Side-chain swaps in a nanobody directed at a HAD-IIA family hydrolase

The target is a HAD-IIA family hydrolase from Pseudomonadota: MPHFDFFIDIDGVLYDGNLPIEGGPETIRFIRSIGGRILLVTNTTRMSVRRVEEQLASFGYDIPGEEIFSVSQATLDYVTRHYGKARCFLITDDSVEDMFRQAGHTVIQDASPRDVDVVVIGVSKWPDFGQLDAAWHLIEGGAEAIAMHRDPTFPDGGIMRLGLGGIVAALESVTDIPITTIGKPNAGFFQLALAKSGFDPEHTIMVGDSLEADIRGARSVGLKTLFVRSGTNANAPTPVDSDWELPSIGALPKWYRETFQS

The starting binder is a nanobody, numbered sequentially along its chain like the target: EVQLVESGGGLVQTGGSLRLSCTASGSLFSRLRLGWYRQVPGTQYELVAGINHRGYAFYEDSVKGRFTISRDNAKNTLYLQMNSLKPEDTGMYYCAGKLPREILLSWGQGTQVTVSS

Structure prediction before any mutation:
Amino acid sequence: MPHFDFFIDIDGVLYDGNLPIEGGPETIRFIRSIGGRILLVTNTTRMSVRRVEEQLASFGYDIPGEEIFSVSQATLDYVTRHYGKARCFLITDDSVEDMFRQAGHTVIQDASPRDVDVVVIGVSKWPDFGQLDAAWHLIEGGAEAIAMHRDPTFPDGGIMRLGLGGIVAALESVTDIPITTIGKPNAGFFQLALAKSGFDPEHTIMVGDSLEADIRGARSVGLKTLFVRSGTNANAPTPVDSDWELPSIGALPKWYRETFQS
Amino acid sequence: EVQLVESGGGLVQTGGSLRLSCTASGSLFSRLRLGWYRQVPGTQYELVAGINHRGYAFYEDSVKGRFTISRDNAKNTLYLQMNSLKPEDTGMYYCAGKLPREILLSWGQGTQVTVSS
């Protein structure tokens, strides 16, 4: 019987807004019962890991915070790997600044300093023009520009808003190289998750609802893929380019038994 | 992808100097973000120095003032000048690089630096 560990997306897989996906908690217990390890993977920067952990618990999930790998953690891991201890200009929320300080990076609050190694962009709100202009001058001075993701839009109270991808496009109009983007579907995101978890890529299944972010991303680094129709791409035409597909994560225990246990 | 080959390691006494070189295959060198990393066997590797495509250099605190990273795009070569070497500088030194959009580093095979007391 094969051993698998699981990367699992959160939104559209474990819950959809304020509604849990049926059978989700039971599936988590099943994966643990067969010796599988779990790492949740998410591109959102708008909800802290603690808030995600609390919301999961309210739905009956028993998933501790150390089993959650956010794009903010992935960004921190990237900066640490490439710079050691870096001087960082952060256009992020305060919880990300705290993460960088605790990891030994220097967080620069004043746009005046010219000795900045990285500029990190992961805003929850639009920066003003002055912040963007300061970021550009730091990039011109040698700092690497890093964006947590490049989604072009995001939902906000029932209205679609211009997202981080718009800020990235604006800065890319004046930079000489593309801005490094960390989050899914980038191969590097999954490699950072593998390094943190210690999972073997040949024995890891990515469970996701997004064909672009989750499935194509995971396949690019040799993970097995399990597409679920409970979220973003629920109505995608068959066939999809995934190793397996299910109507939801709740169907996983039956599918696993039928596929691998005879 | 990018293939990197290091040279210049060796045995040197405390206070001595070495110059490491790293050559890249292919035509992508001038776009690379490059660095030197070191590892003592059985431990994690650490950044020693890095340099971006425009020549902005940065250093780990323990080597500032002693080590100088540089690049020569015409020769597709990255350098690390290591002066005032100490026994704690002993380790395997790796050249590493990435293209601007990539997150993962491509690594060389390493060159041994040994500093005798």

All structures and binding effects described here come from computation, and none is an experimental observation.

The first design makes two swaps in the binder, R54N in CDR2 and R101T in CDR3. R54 forms salt bridges with target E140 and D176, while R101 rests on target P178, close to the like charge of R150. The pair is predicted to bind better and is kept in the working design. N54 only grazes target I139 and G142, and T101 still meets P178. Relief of charge repulsion may outweigh the lost salt bridges, although neither swap is tested alone.

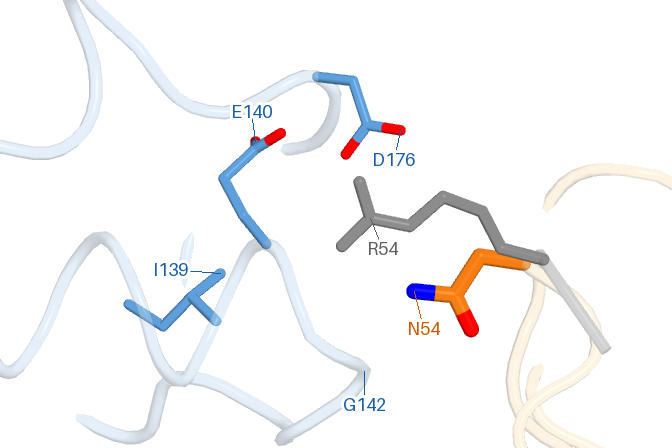
R54N beside target I139, E140, G142 and D176, with the old side chain gray, the new one orange and target residues blue. Each close-up shows one of several predicted models, with close polar atoms joined by dashes; the text counts only contacts that most of the models share.

The second design combines R33Q in CDR1 with L104W in CDR3. R33 forms a salt bridge with E144 on a target strand, and L104 lies against G188 and Q191 on a target helix. It comes out far behind in the prediction, with no reliable placement of the binder. The lost charge or the bulk of tryptophan could be responsible.

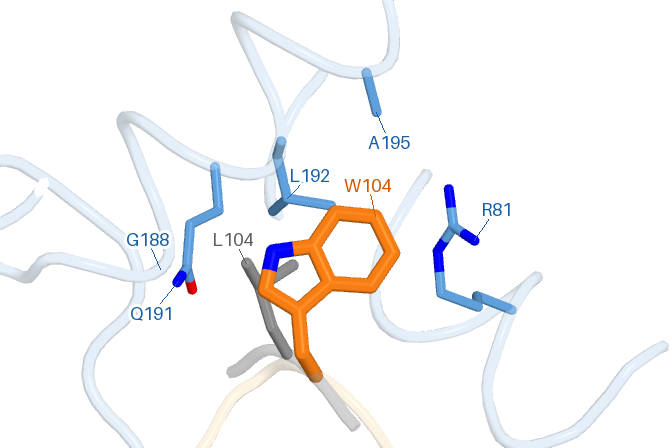
L104W near target G188, Q191 and L192.

The third design carries R33I and T101I, replacing the partners of target E144 and P178, respectively. These swaps are predicted to be severely damaging, and the binding geometry becomes uncertain. Loss of the E144 salt bridge, shared with the previous design, is a plausible cause.

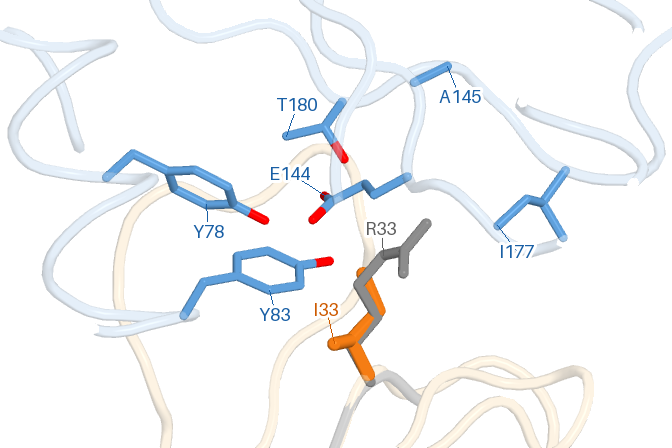
R33I overlaid on the earlier design's pose, with target Y78, Y83 and E144.

The fourth design alters CDR2 with Y56R and F58L. Y56 hydrogen-bonds to target R87 and D117 and touches G142, while F58 packs against target Y83. The result is far inferior by the score and yields no trustworthy complex. Arginine may be repelled by R87, and leucine may cover Y83 less well than a ring does.

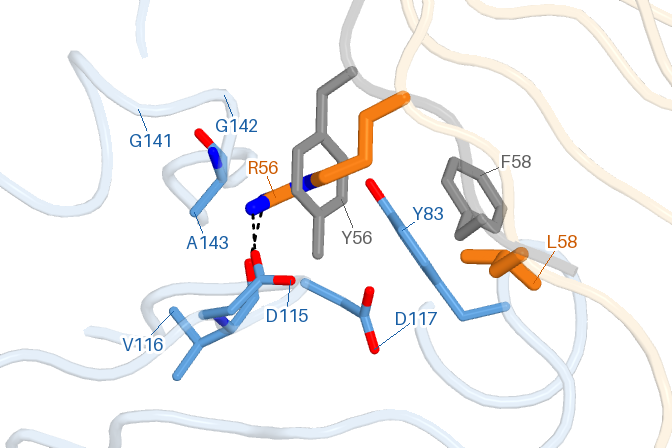
Y56R and F58L with target Y83, D117 and G142.

The fifth design pairs N54Q with F58L, changing the light contact with target I139 and G142 and the ring against target Y83. It is predicted to bind much worse, and its contacts cannot be assigned. The recurrence of F58L casts suspicion on that swap without isolating it.

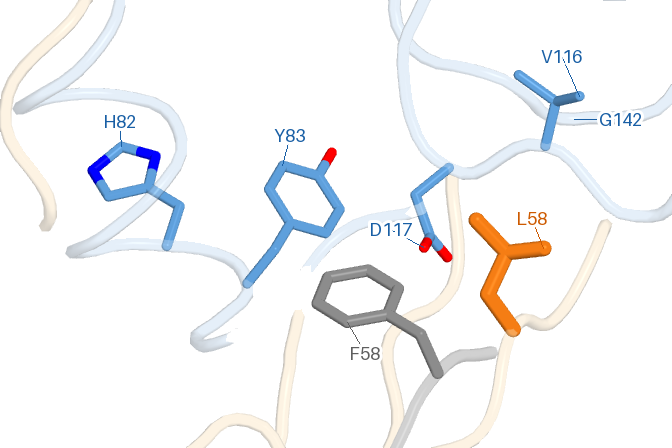
F58L beside target H82 and Y83.

The sixth design introduces F58V and I103T. F58 sits against target Y83, and I103, in CDR3, occupies a patch formed by target Y78, I182 and G188. The pair is predicted to be strongly deleterious, leaving the binder without a dependable position. Both swaps shrink hydrophobic side chains, which probably weakens packing.

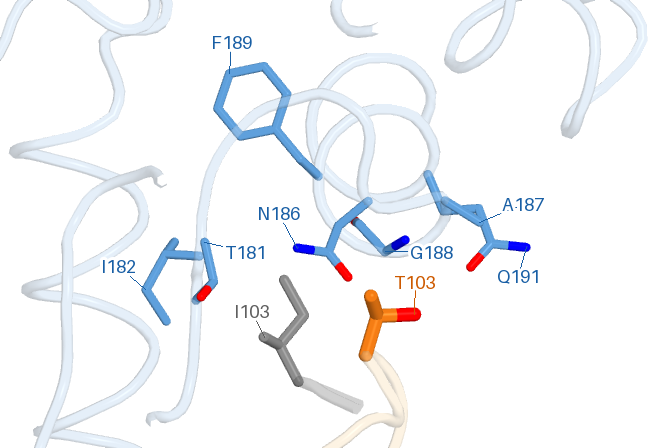
I103T overlaid on the earlier design's pose, with target I182, G188 and F189.

The seventh design makes I103L at the same patch and L105V at a CDR3 position that contacts target H82. It comes out behind in the prediction. L103 keeps the patch, reaches target L192 and hydrogen-bonds through its backbone to H82, but V105 scarcely reaches H82. Binder K98 also loses its salt bridge to target E144, and binder P100 leaves target P178. These losses may outweigh the gains.

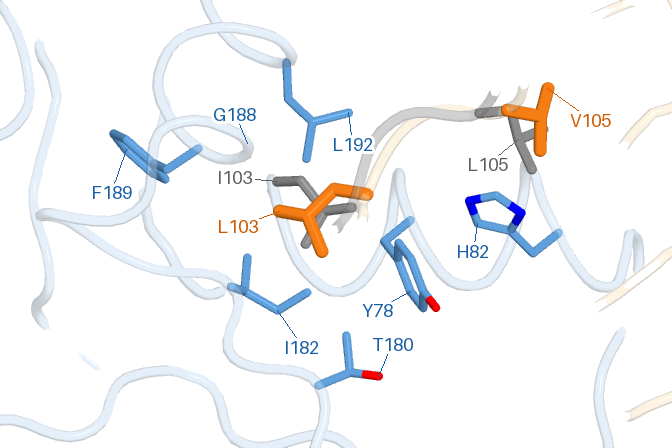
I103L and L105V with target Y78, H82, I182 and L192.

The eighth design joins R33F to I103V, replacing the charged partner of target E144 and the side chain on target Y78, I182 and G188. By the score it is greatly inferior, and no credible arrangement emerges. Phenylalanine cannot form a salt bridge and valine fills less space, so either swap could contribute.

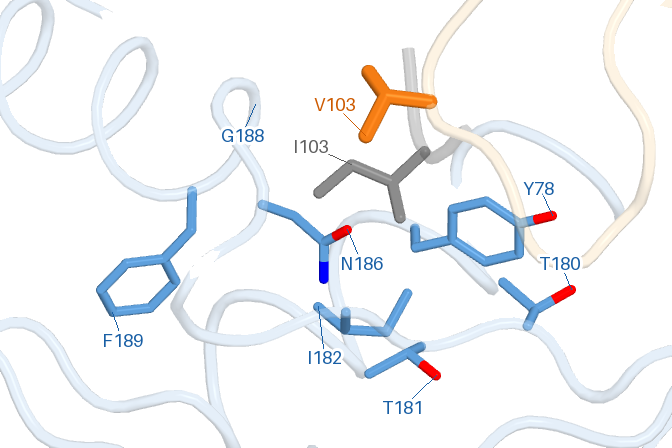
I103V among target Y78, I182 and G188.

The ninth design changes CDR3 through K98L and I103G. K98 hydrogen-bonds to target Y78 and pairs with E144, while I103 covers the neighbouring hydrophobic patch. Binding is predicted to be far worse, and the interface is left undefined. Glycine presumably leaves the patch bare, although its effect cannot be separated from that of K98L.

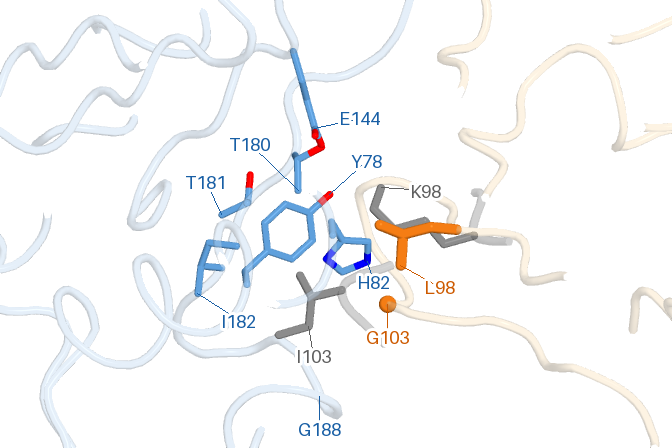
I103G and K98L overlaid on the earlier design's pose, with target Y78, E144 and I182.

The tenth design carries Y56H and K98A. Y56 bonds to target R87 and D117, and K98 to target Y78 and E144. The combination is predicted to be beneficial, and both swaps enter the working design. H56 retains the hydrogen bond to D117 and the contact with target G142, whereas A98 merely brushes target H82. Binder R33 now hydrogen-bonds to Y78, and binder L47 and N52 gain packing on target G84 and Y83, although contacts with target D176 and P178 lapse. One reading is that R33 can serve both Y78 and E144, making a second positive charge there unnecessary.

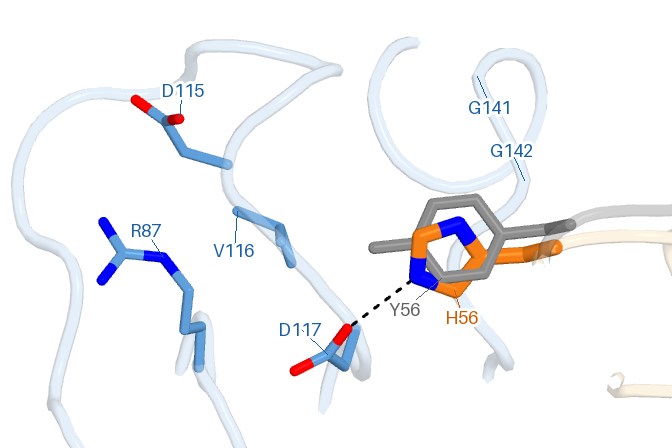
Y56H near target R87, D117 and G142.

The eleventh design introduces R33Y and I103Y. R33 engages target Y78 and E144, and I103 now touches target L192 as well as Y78, I182 and G188. It is inferior to the working design by the score. Y103 stays on the patch and adds a hydrogen bond to the backbone of target T181, but Y33 turns to target H82, and binder H53 and P100 lose contact with target I177. The patch apparently has room for a ring, so the missing E144 salt bridge is the likelier cost.

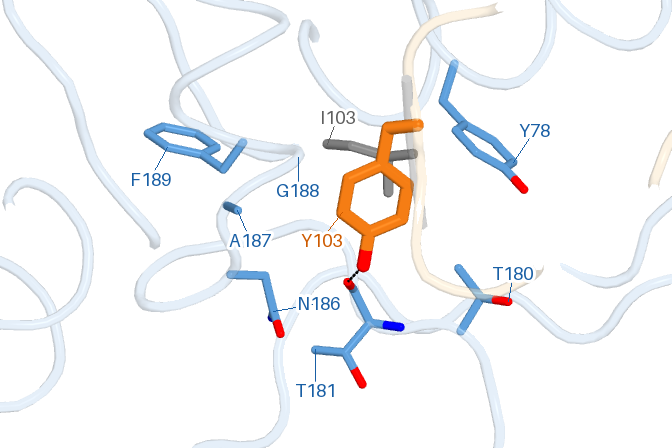
I103Y with target Y78, T180, T181 and G188.

The twelfth design couples R33Y with L104G, replacing the arginine at target Y78 and E144 and the leucine on target Q191 and L192. It falls far behind in the prediction, with no convincing docked structure. Beyond the lost salt bridge, glycine may remove packing against the helix and loosen CDR3.

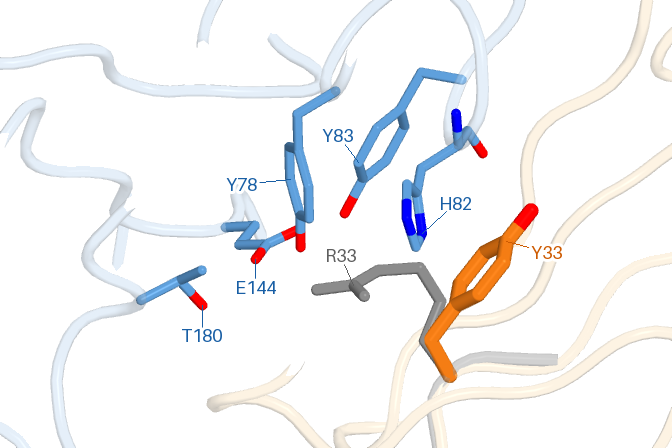
R33Y overlaid on the earlier design's pose, with target Y78, H82 and E144.

The thirteenth design makes N54S and L105K. In the working design, N54 touches target G142 and hydrogen-bonds to the backbone of A143, while L105 lies against target R81 and H82. The swaps are predicted to be highly damaging, and the binder's orientation is unresolved. Serine may be too short to keep the bond, and lysine would bring positive charge near R81.

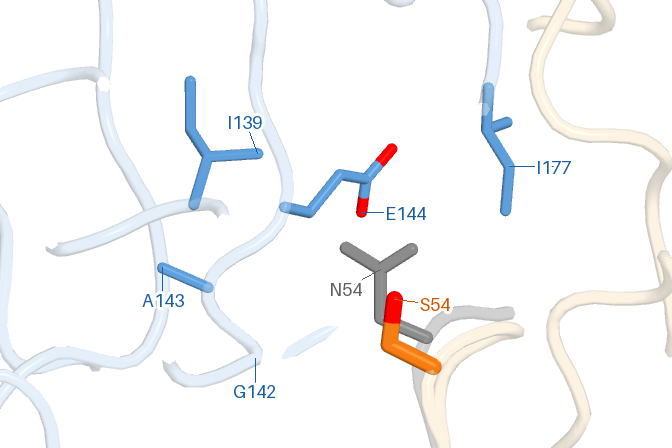
N54S beside target I139, G142 and A143.

The fourteenth design combines N54Q and I103F. N54 meets target G142 and A143, and I103 rests on target Y78, I182, G188 and L192. This design comes out ahead in the prediction, and both swaps are retained. Q54 hydrogen-bonds to the backbone of target I139, G142 and A143 and touches I177. F103 keeps the earlier packing and adds target F189. The longer amide and larger ring probably fit their sites more fully, though their shares of the gain are unknown. The result also points further toward F58L as the fifth design's liability.

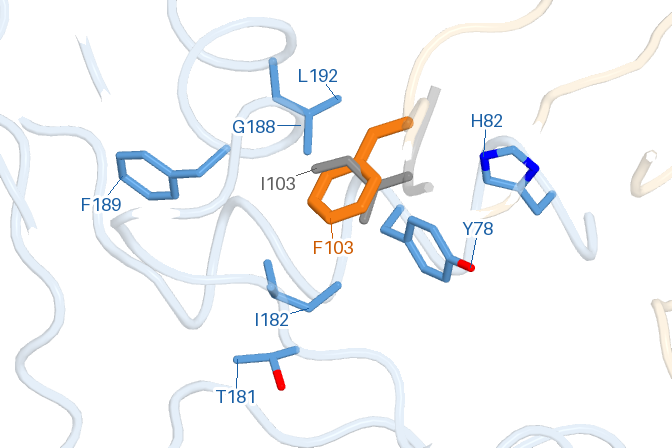
I103F among target Y78, I182, G188, F189 and L192.

The fifteenth design carries Q54L and H56S. Q54 bonds to the target backbone at I139, G142 and A143, and H56 to target D117. It is predicted to bind far worse. L54 keeps only the contact with target I177, and S56 bonds to the backbone of G142 in place of D117. Loss of the polar network, which leucine's side chain cannot join, is the likely explanation.

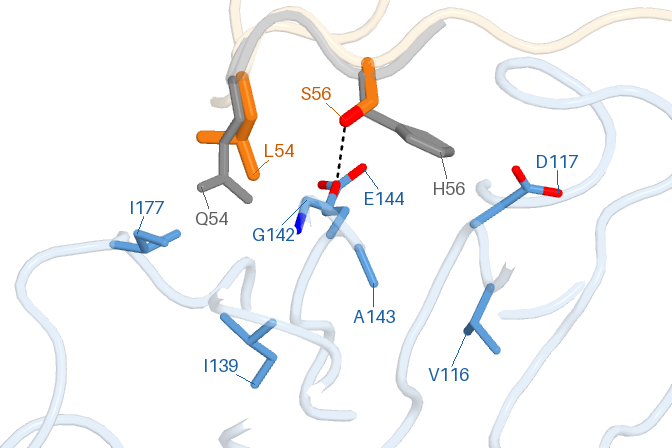
Q54L and H56S with target D117, I139, G142, A143 and I177.

The best design overall is the fourteenth, which differs from the start by R54Q, Y56H, K98A, R101T and I103F. It is far superior to the starting nanobody by the score, and its interface is modelled with confidence.

Its sequence is: EVQLVESGGGLVQTGGSLRLSCTASGSLFSRLRLGWYRQVPGTQYELVAGINHQGHAFYEDSVKGRFTISRDNAKNTLYLQMNSLKPEDTGMYYCAGALPTEFLLSWGQGTQVTVSS

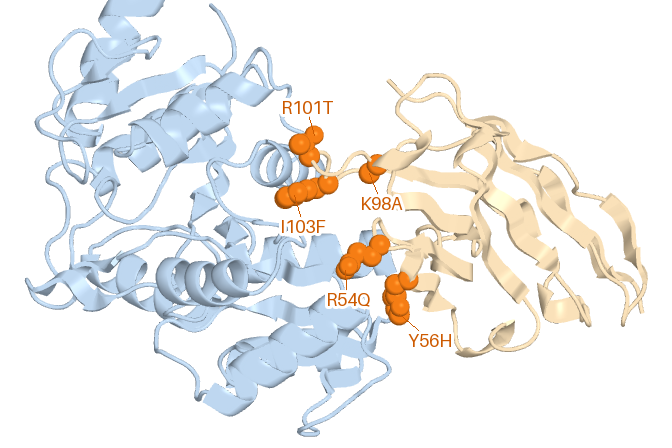
The whole final complex, with the target pale blue, the binder pale orange and side chains that differ from the start as orange spheres.

Against this target, the predictions favor a binder that covers the helical surface with hydrophobic side chains. Binder position 103 suits a large nonpolar residue, with phenylalanine spanning target Y78, I182, G188, F189 and L192. Leucines at binder 104 and 105 cover target R81, H82 and Q191, and an aromatic residue at binder 58 rests on target H82 and Y83. The binder's framework residues Y37 and L47 also contact this region, but their importance is untested.

Along the adjoining strand and loops, the predictions favor polar partners: arginine at binder 33 for target E144 and Y78, glutamine at 54 for the exposed target backbone around G142, and histidine at 56 for target D117. Small, uncharged residues suffice at binder 98 and 101. Because every swap is made alongside another, these preferences remain inferences. Within that limit, the predictions argue against replacing binder R33, shrinking positions 58 or 103, stripping the hydrogen bonds from 54 and 56, putting glycine or tryptophan at 104, and placing positive charge beside target R81, R87 or R150.